# An antibody Fv against a DUF3850 domain

One aspartate stood out at this site: it lay on a strand of the target and made hydrogen bonds with both chains of the starting antibody. The target was a DUF3850 domain-containing protein from Eubacteriales. Every structure and every effect on binding came from a computational prediction, and none was measured.

Target sequence: MKLHELKILPKFYEKVTSGEKRFEIRKDDRHFKVGDLIRLSEFDNDYTGRDCLFEIIYKLDGGNYGLEKGYCILSIKPYRTDTYLGLTR

Starting Fv: VH: QVQLQQSGAEVKKPGESLKISCEASGYNVTNDSIGWVRQMPGKGLEWMGIIDLRNSKTRYSPPFQGQVTITADRSITTAYLEWSSLKASDTAMYYCARELSWNFYGGLDPWGQGTLVTVSS VL: DIQMTQSPDSLAVSLGERATINCESSQTLTNDIVTKQSLAWYQQKPGQPPKLLISWASRRLSGVPDRFSGSGSGTSFTLTISSLQAEDVAVYYCQQYNNGRITFGQGTRLEIK

A model of the two together, with the target as the first chain:
């Protein structure tokens, strides 16, 4: 399990935390794979301080369906925090 | 930009109930978590607990578990801190603040302006 | 709970000089998921709510002047103000968030010498 640190624009931060946006389109320069974690840090010229944590549950490689080779689509779900000391989110 | 607006100062007697509020405003605040922090006169900061506005799930600091109740009204993006029976030792400044990390733990930003609660016999 | 101890309790520093505030935790603050330091620094000026300066031990928030920096790992952390300004007079708090039960240090009062 690898952790990937990525920046996200505020408008997309709102969409991933609301559950409306459940994917990320990224250049596959970090060897993303299923089971890895993505930490999305909100960034608008500077870090705003907000972040969230997602798990990659599926990866579609580029080169088909109009997605450029070298890019990928990552299907993501919120990482569970309920496994830490009985805490919930 | 997210802002937290707290209810006004309160002067109460021991044994009275009290519910103070923290209204969040700004884009998509309904997905935020709101924490409560006590600052007794001349003292430091004490985290009391936190509520997720999306699902009303709470975490409490052990000393405050069972001593206060944290609730929310998602329709007006407001968190509440409630005492069923105030004590003189509850005299303090109470702040609300937003937790920055959405689905794990994080720091607190921004903070409300504070609500001064005075409990005197 | 993780105890947070700051040192010194107070200090006086001349304008333009370096101020150093230390924070020690009773347990490691290295988060086992993101492998970053679950520590924040706050500034509280008289009559005002706290303001978050630094998260994750060293990540300065937007709008915080460059003279503020954070460092450290494990159980030992430092807030540094490289060139003290008059507006930096405040009480500074460290805060851990490694285990879902937030705790604050006792605070450090910073004054102009």
């Amino acid at each position: 399990m690898k952790l990937h640190e990525l920046k996200i624009l505020p408008k997309f931060y709102e969409k991933v935390t609301s559950g409306e946006k459940r994917f990320e389109i990224r250049k596959d320069d970090r060897h993303f794979k299923v089971g890895d974690l993505i930490r999305l840090s909100e960034f608008d010229n500077d870090y705003t301080g907000r972040d969230c944590l997602f798990e990659i549950i599926y990866k579609l490689d580029g080169g088909n369906y109009g997605l450029e080779k070298g890019y990928c689509i990552l299907s993501i779900k919120p990482y569970r925090t309920d496994t830490y000391l009985g805490l919930t989110r | 930009q997210v802002q937290l607006q707290q209810s006004g100062a309160e002067v109460k007697k021991p044994g009275e109930s009290l519910k103070i509020s923290c209204e969040a405003s700004g884009y998509n605040v309904t997905n935020d978590s709101i924490g409560w922090v006590r600052q007794m006169p001349g003292k430091g900061l004490e985290w009391m607990g936190i509520i997720d506005l999306r699902n009303s799930k709470t975490r409490y600091s052990p000393p405050f578990q069972g001593q206060v109740t944290i609730t929310a009204d998602r329709s007006i993006t407001t968190a509440y801190l409630e005492w069923s029976s105030l004590k003189a030792s509850d005299t303090a400044m109470y702040y609300c603040a937003r937790e920055l990390s959405w689905n794990f733990y994080g720091g607190l930003d921004p903070w409300g302006q504070g609500t001064l609660v005075t409990v005197s016999s | 709970d993780i105890q947070m101890t700051q040192s010194p309790d107070s200090l006086a520093v001349s304008l333009g000089e370096r101020a150093t505030i230390n924070c020690e935790s009773s347990q490691t603050l290295t988060n086992d998921i993101v492998t970053k330091q679950s520590l924040a620094w706050y500034q509280q000026k008289p009559g005002q709510p706290p303001k978050l300066l630094i998260s994750w031990a060293s990540r300065r928030l937007s709008g915080v002047p460059d003279r503020f920096s954070g460092s450290g790992s494990g159980t030992s952390f430092t807030l540094t103000i490289s060139s003290l300004q008059a507006e930096d007079v405040a009480v500074y708090y460290c805060q851990q968030y490694n285990n879902g039960r937030i705790t604050f240090g006792q605070g450090t009062r910073l004054e102009i010498k």

Numbering runs sequentially along each chain. Binder residues are marked VH or VL, and unmarked residues belong to the target. Each variant was compared with the parent sequence, meaning the best design up to that point.

## Around the central strand

We began with R to H at position 98 of VH and D to E at position 32 of VL. The predicted effect on affinity was essentially none, and the parent sequence stayed. VH R98 had rested against the target's R50, positive beside positive. Histidine removed that pairing but also the packing, so the effects may have cancelled. At VL 32, only a marginal contact with Y84 disappeared.

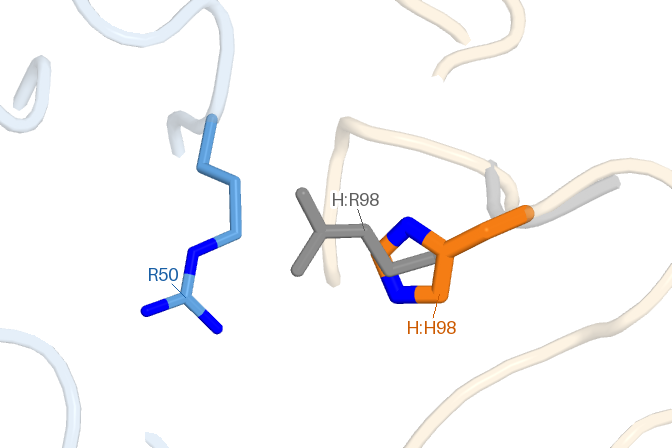
R to H at VH position 98 beside target R50, with the old side chain gray, the new one orange and target residues blue. Here and below, any dashes link polar atoms that lie close in one sampled model; the description keeps to bonds found in a majority of the models.

Next came N to S at position 55 of VH and Q to N at position 37 of VL. The predicted call was better, and this became the parent sequence. The local contacts hardly explained it: VH 55 went from grazing R89 to grazing L87, and VL 37 had no stable contact either way. The pose shifted, however, giving up some VL contacts while VH gained hydrogen bonds to T83 and Y84 in the target's C-terminal tail.

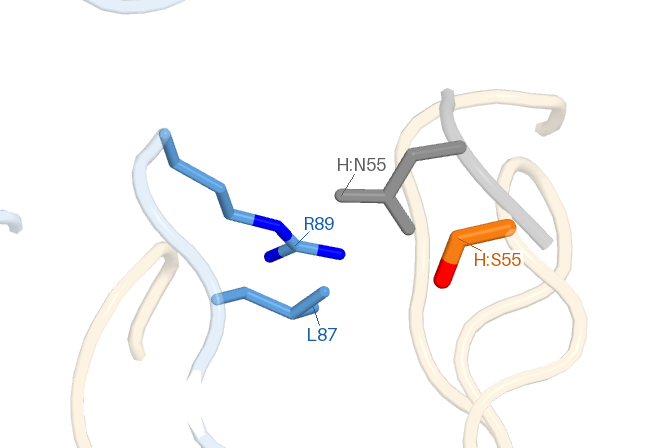
N to S at VH position 55, near target L87 and R89.

The variant with W to H at position 102 of VH and D to L at position 32 of VL was predicted to be strongly affinity-lowering and was dropped. No reliable binding pose emerged. The tryptophan, in CDR-H3, had lain against T17, C52, P78 and R89, with its backbone bonded to D51. A smaller, more polar ring probably could not cover that surface. VL D32, lacking a stable contact, was the less likely cause.

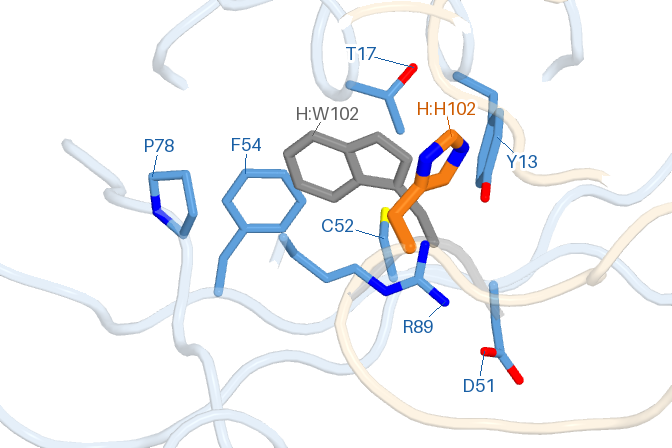
W to H at VH position 102, among target T17, D51, C52, P78 and R89.

With W to Q at position 56 and S to L at position 62, both in VL, the Fv was predicted to bind worse, so neither was kept. VL W56 had packed against R39 and hydrogen-bonded to D51, whereas glutamine only brushed them. Leucine preserved the contacts of VL 62 with D46 and Y47, which pointed toward the missing tryptophan ring.

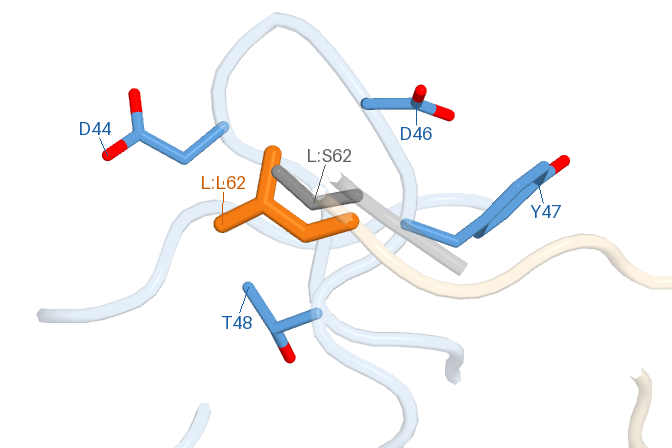
S to L at VL position 62, beside target D44, D46, Y47 and T48.

Under N to F at position 31 and K to I at position 57, both in VH, the modelled interface became weaker, and the parent sequence stood. Phenylalanine found no lasting partner where asparagine had grazed R89. Isoleucine exchanged the lysine's packing on L87 for glancing contacts with L85 and L87. Neither hydrophobic side chain found much to bury itself against.

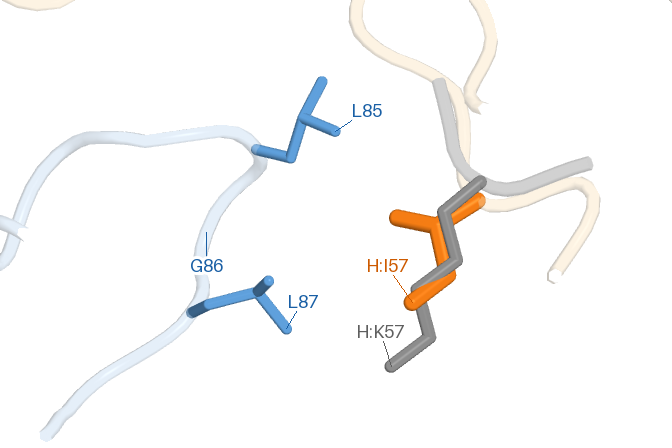
K to I at VH position 57, near target L85, G86 and L87.

As a result of R to E at position 98 and S to R at position 101, both in VH, much predicted affinity was lost, and the variant was discarded. No dependable pose remained. On paper, glutamate complemented R50 and arginine complemented D51. But VH S101 already hydrogen-bonded to D51, and arginine may have been too large for its place.

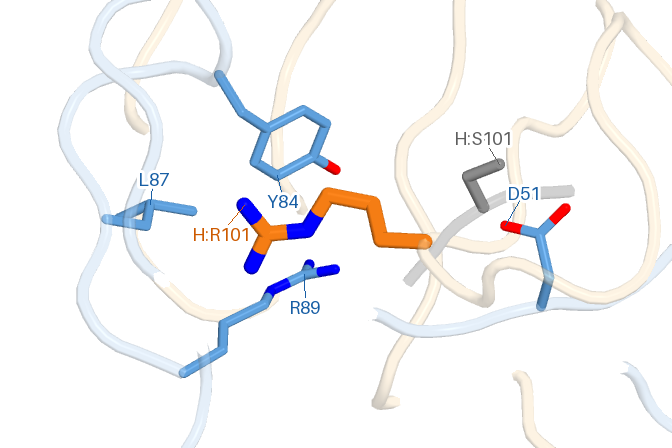
S to R at VH position 101, laid onto the parent's pose, with target D51, Y84, L87 and R89.

Then came K to R at position 57 and G to R at position 107, both in VH. The expected effect on affinity was beneficial, giving a new parent sequence. Where glycine had made no stable contact, VH R107 formed a salt bridge with D51 and a hydrogen bond to the G49 backbone. This seemed the likelier source of the gain, since VH R57 only skimmed L87 and T88. Meanwhile, VH W47, R59 and F104 settled against L85, although some hydrogen bonds to the tail were lost.

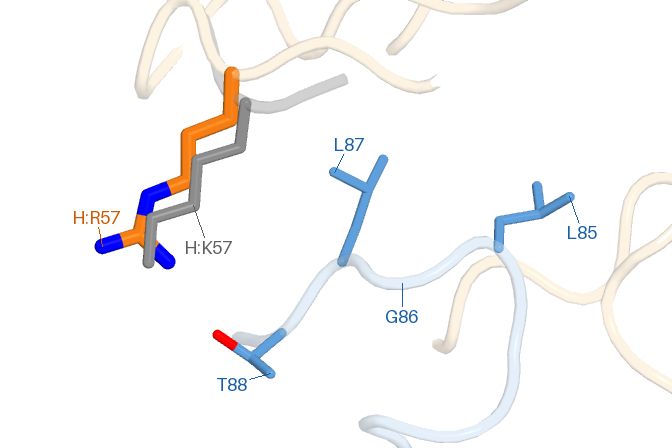
K to R at VH position 57, near target L85, L87 and T88.

For S to P at position 101 of VH and S to I at position 62 of VL, the computed call was far worse, and we kept the parent sequence. Proline packed on R50 but had no hydroxyl for D51, and the neighbouring backbone bond from VH W102 to D51 also vanished. Proline's rigidity may have distorted the loop. The VL isoleucine retained the backbone bond to Y47 and added packing on D44, D46 and T48.

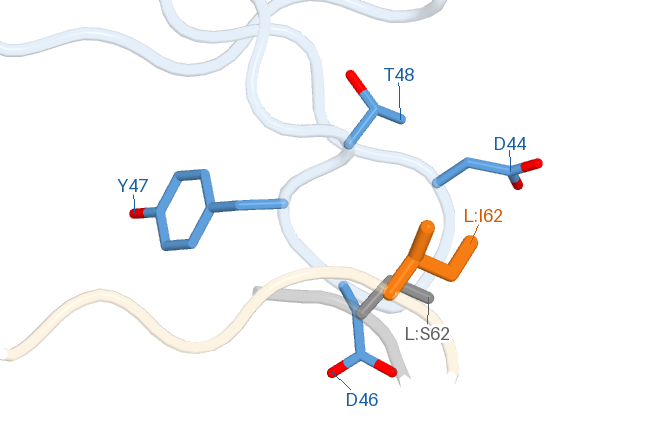
S to I at VL position 62, against target D44, D46, Y47 and T48.

## The helix, the loops and the tail

The variant carrying N to I at position 28 of VH and N to L at position 99 of VL was predicted to be affinity-lowering and was set aside. Isoleucine could not replace the hydrogen bond from VH N28 to E14 on the target's helix. VL 99 merely moved from the edge of T83 to the edge of Y84. The salt bridge from VH D52 to R89 and some packing on L85 were also lost.

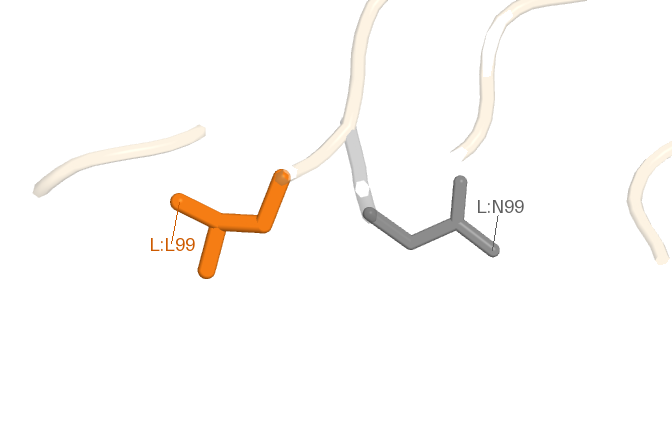
N to L at VL position 99, with no target residue close enough to be drawn.

The variant with N to R at position 31 and R to N at position 54, both in VH, was expected to bind about as well, leaving the parent sequence in place. Yet VH R31, replacing a slight contact with R89, made a salt bridge to E14, hydrogen-bonded to T17 and R89, and packed on T17 and S18. VH N54 also removed a positive charge near R89. Perhaps the cost of shedding water and ordering a long side chain offset these gains.

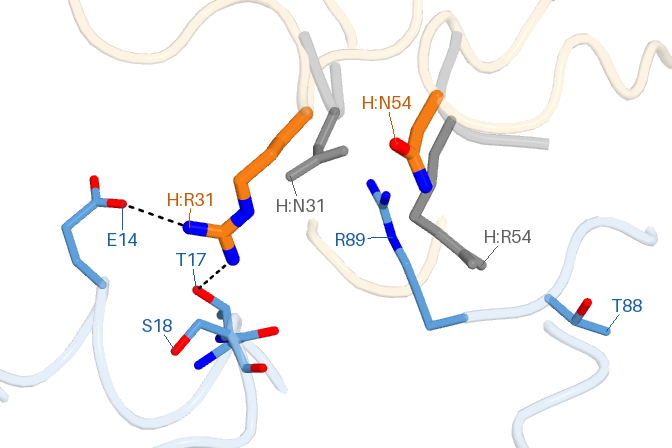
N to R at VH position 31 and R to N at VH position 54, with target E14, T17, S18 and R89.

Under N to K at position 103 of VH, with I to L at position 33 and G to N at position 100 of VL, the predicted interface weakened, and nothing was carried forward. VH N103 had packed on L53 and hydrogen-bonded to its backbone, a job suited to a short amide. Lysine lay against Y84 instead, the pose moved, and bonds to R89 were lost. VL L33 still covered the target's N-terminus, while VL N100 lost the glycine's faint contacts with the tail.

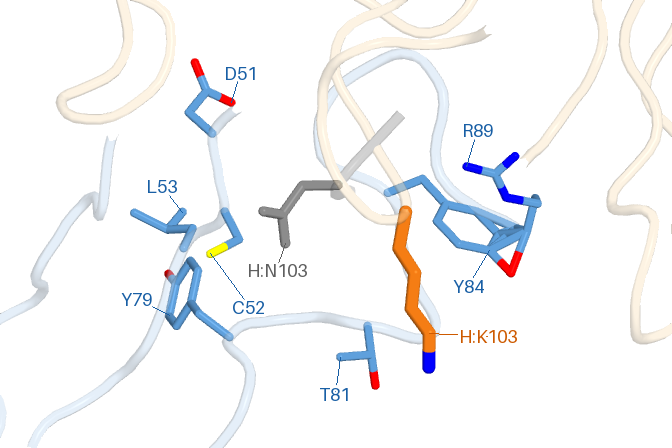
N to K at VH position 103, with target L53, Y79, Y84 and R89.

Following R to P at position 59 of VH, with L to H at position 61 and S to R at position 62 of VL, predicted affinity was lost, and the parent sequence remained. VH 59 moved its packing from L85 to L87, and VL H61 only grazed G49, where leucine had packed. VL R62 leaned on T48 without the backbone bond to Y47. Any of these could have contributed.

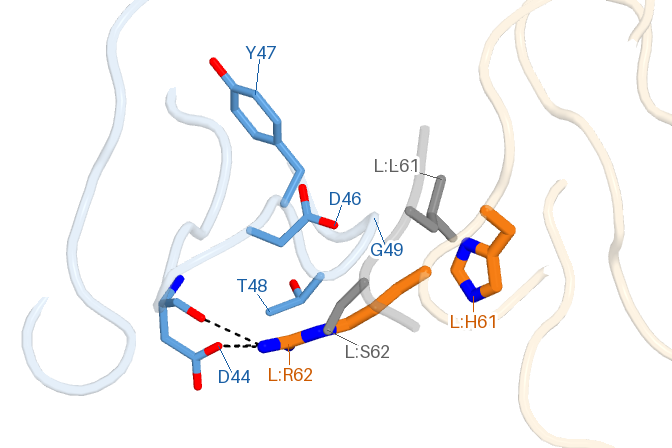
L to H at VL position 61 and S to R at VL position 62, along target D46, Y47, T48 and G49.

Another variant combined R to F at position 59, F to Q at position 104 and R to K at position 107, all in VH. The modelled effect on affinity was favorable, and it became the parent sequence. VH F59 covered both L85 and L87, where arginine had packed on L85 alone, a plausible gain for an aromatic ring against leucines. VH Q104 kept the packing on L87 and R89 but released L85 and T88. VH K107 preserved the bonds to D51 and G49. No single mutation could be credited.

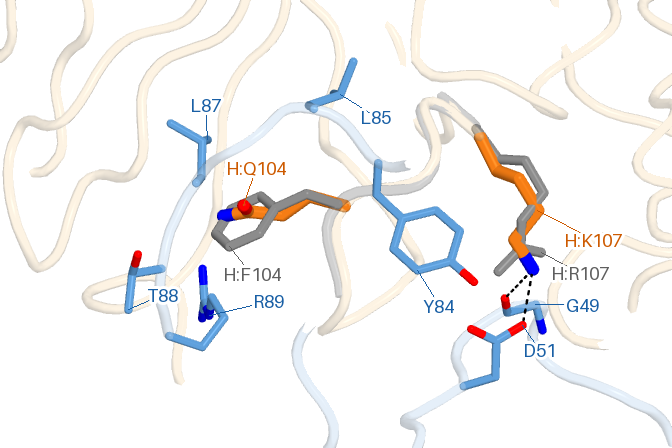
F to Q at VH position 104 and R to K at VH position 107, with target G49, D51, L85, L87 and R89.

For Y to F at position 27 of VH, with R to N at position 59 and N to S at position 99 of VL, the predicted call was worse, and all were dropped. VL N59 still packed on Y47, but was uncharged and lost the arginine's salt bridge to E5 and hydrogen bond to S41. VH F27 no longer rested on E14, and VL S99 gave up a faint contact with T83.

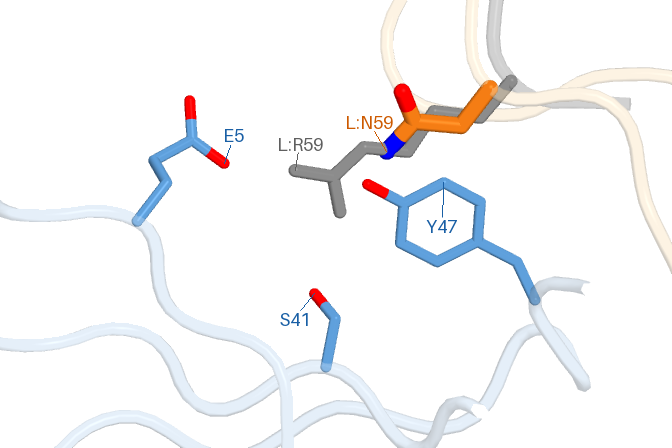
R to N at VL position 59, with target E5, S41 and Y47.

## The hydrophobic contacts

The variant with L to G at position 100 of VH, plus I to V at position 33 and G to N at position 100 of VL, was predicted to lower affinity sharply and was rejected. VH L100 had lain across G49 and R50. Glycine removed that packing and may have loosened CDR-H3. The shorter VL V33 kept L3 but lost K2. VL N100 now packed on Y84, while VH W47, I50 and F59 all came away from L85.

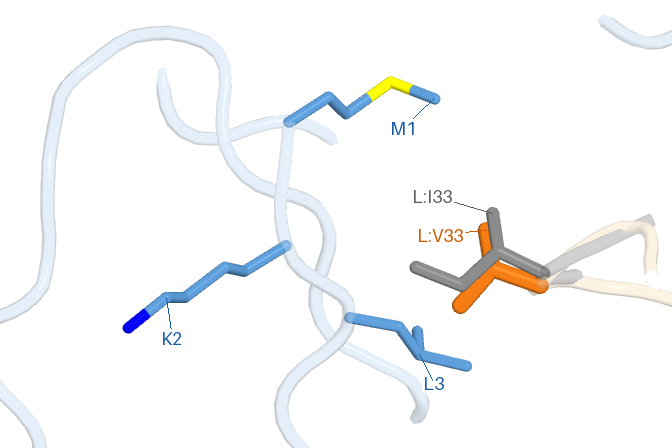
I to V at VL position 33, beside target M1, K2 and L3.

With S to H at position 101 and W to N at position 102 of VH, plus L to Y at position 61 of VL, the Fv was predicted to bind far worse, and the parent sequence held. Both VH replacements lost their hydrogen bonds to D51, the tryptophan's broad packing disappeared, and the pose shifted. VL Y61 added a hydrogen bond and packing at T48, apparently too little to compensate.

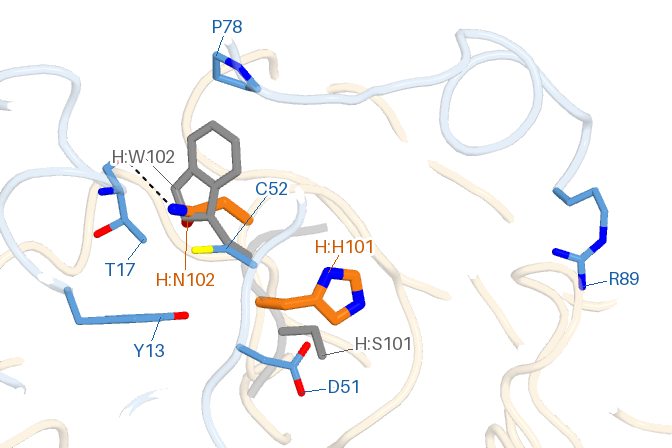
S to H at VH position 101 and W to N at VH position 102, with target T17, D51, C52, P78 and R89.

Under I to N at position 50 and F to G at position 59, both in VH, the computed interface became weaker, so these were not kept. Firm packing on L85 and L87 dwindled to glancing contacts with the tail, despite new contacts from VH Q104 to R39 and L53. A polar amide and a glycine presumably left the leucines poorly covered.

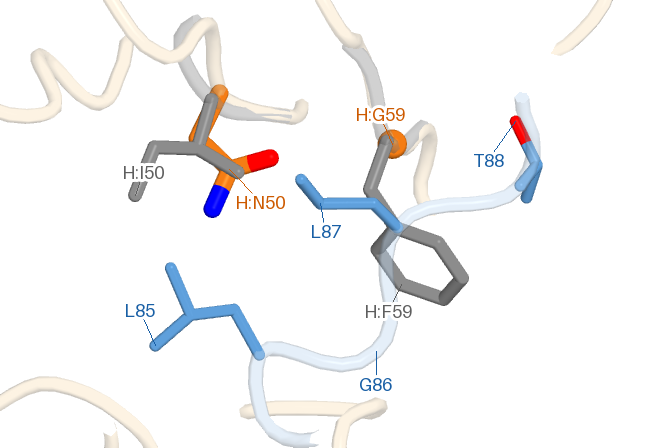
I to N at VH position 50 and F to G at VH position 59, with target L85, L87 and T88.

## The whole interface

The best design was the last parent sequence, confidently modelled and predicted to bind far better than the start. It differed from the start by S55, R57, F59, Q104 and K107 in VH, and N37 in VL.

Final Fv: VH: QVQLQQSGAEVKKPGESLKISCEASGYNVTNDSIGWVRQMPGKGLEWMGIIDLRSSRTFYSPPFQGQVTITADRSITTAYLEWSSLKASDTAMYYCARELSWNQYGKLDPWGQGTLVTVSS VL: DIQMTQSPDSLAVSLGERATINCESSQTLTNDIVTKNSLAWYQQKPGQPPKLLISWASRRLSGVPDRFSGSGSGTSFTLTISSLQAEDVAVYYCQQYNNGRITFGQGTRLEIK

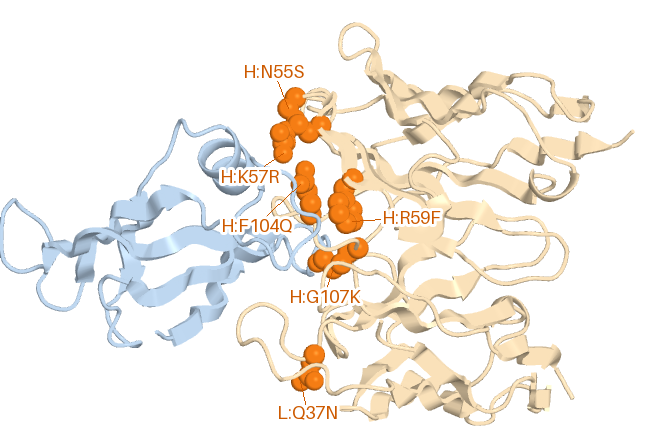
The final complex, with the target pale blue, the binder pale orange and side chains that differ from the start as orange spheres.

Because mutations always came in groups, the preferences at single positions remain inferences. At the centre, the predictions favored surrounding target D51 with a small hydroxyl at VH 101, lysine or arginine at VH 107, and tryptophan at VL 56. Alongside, they favored the large ring of VH W102 over T17, C52 and P78, a short amide at VH 103 for the L53 backbone, and leucine at VH 100 over G49 and R50.

In the tail, they favored hydrophobic cover for L85 and L87 from VH W47, I50 and F59, with VH D52 paired to R89. At the rim, they favored VH N28 for E14, VL R59 for E5 and S41, and a backbone bond from VL 62 to Y47.

The predictions argued against bulk or proline at VH 101, against shrinking the large hydrophobic side chains, and against trading polar partners for greasy ones. Added rim contacts, or relief of a like-charge pairing, did not by themselves promise better predicted binding.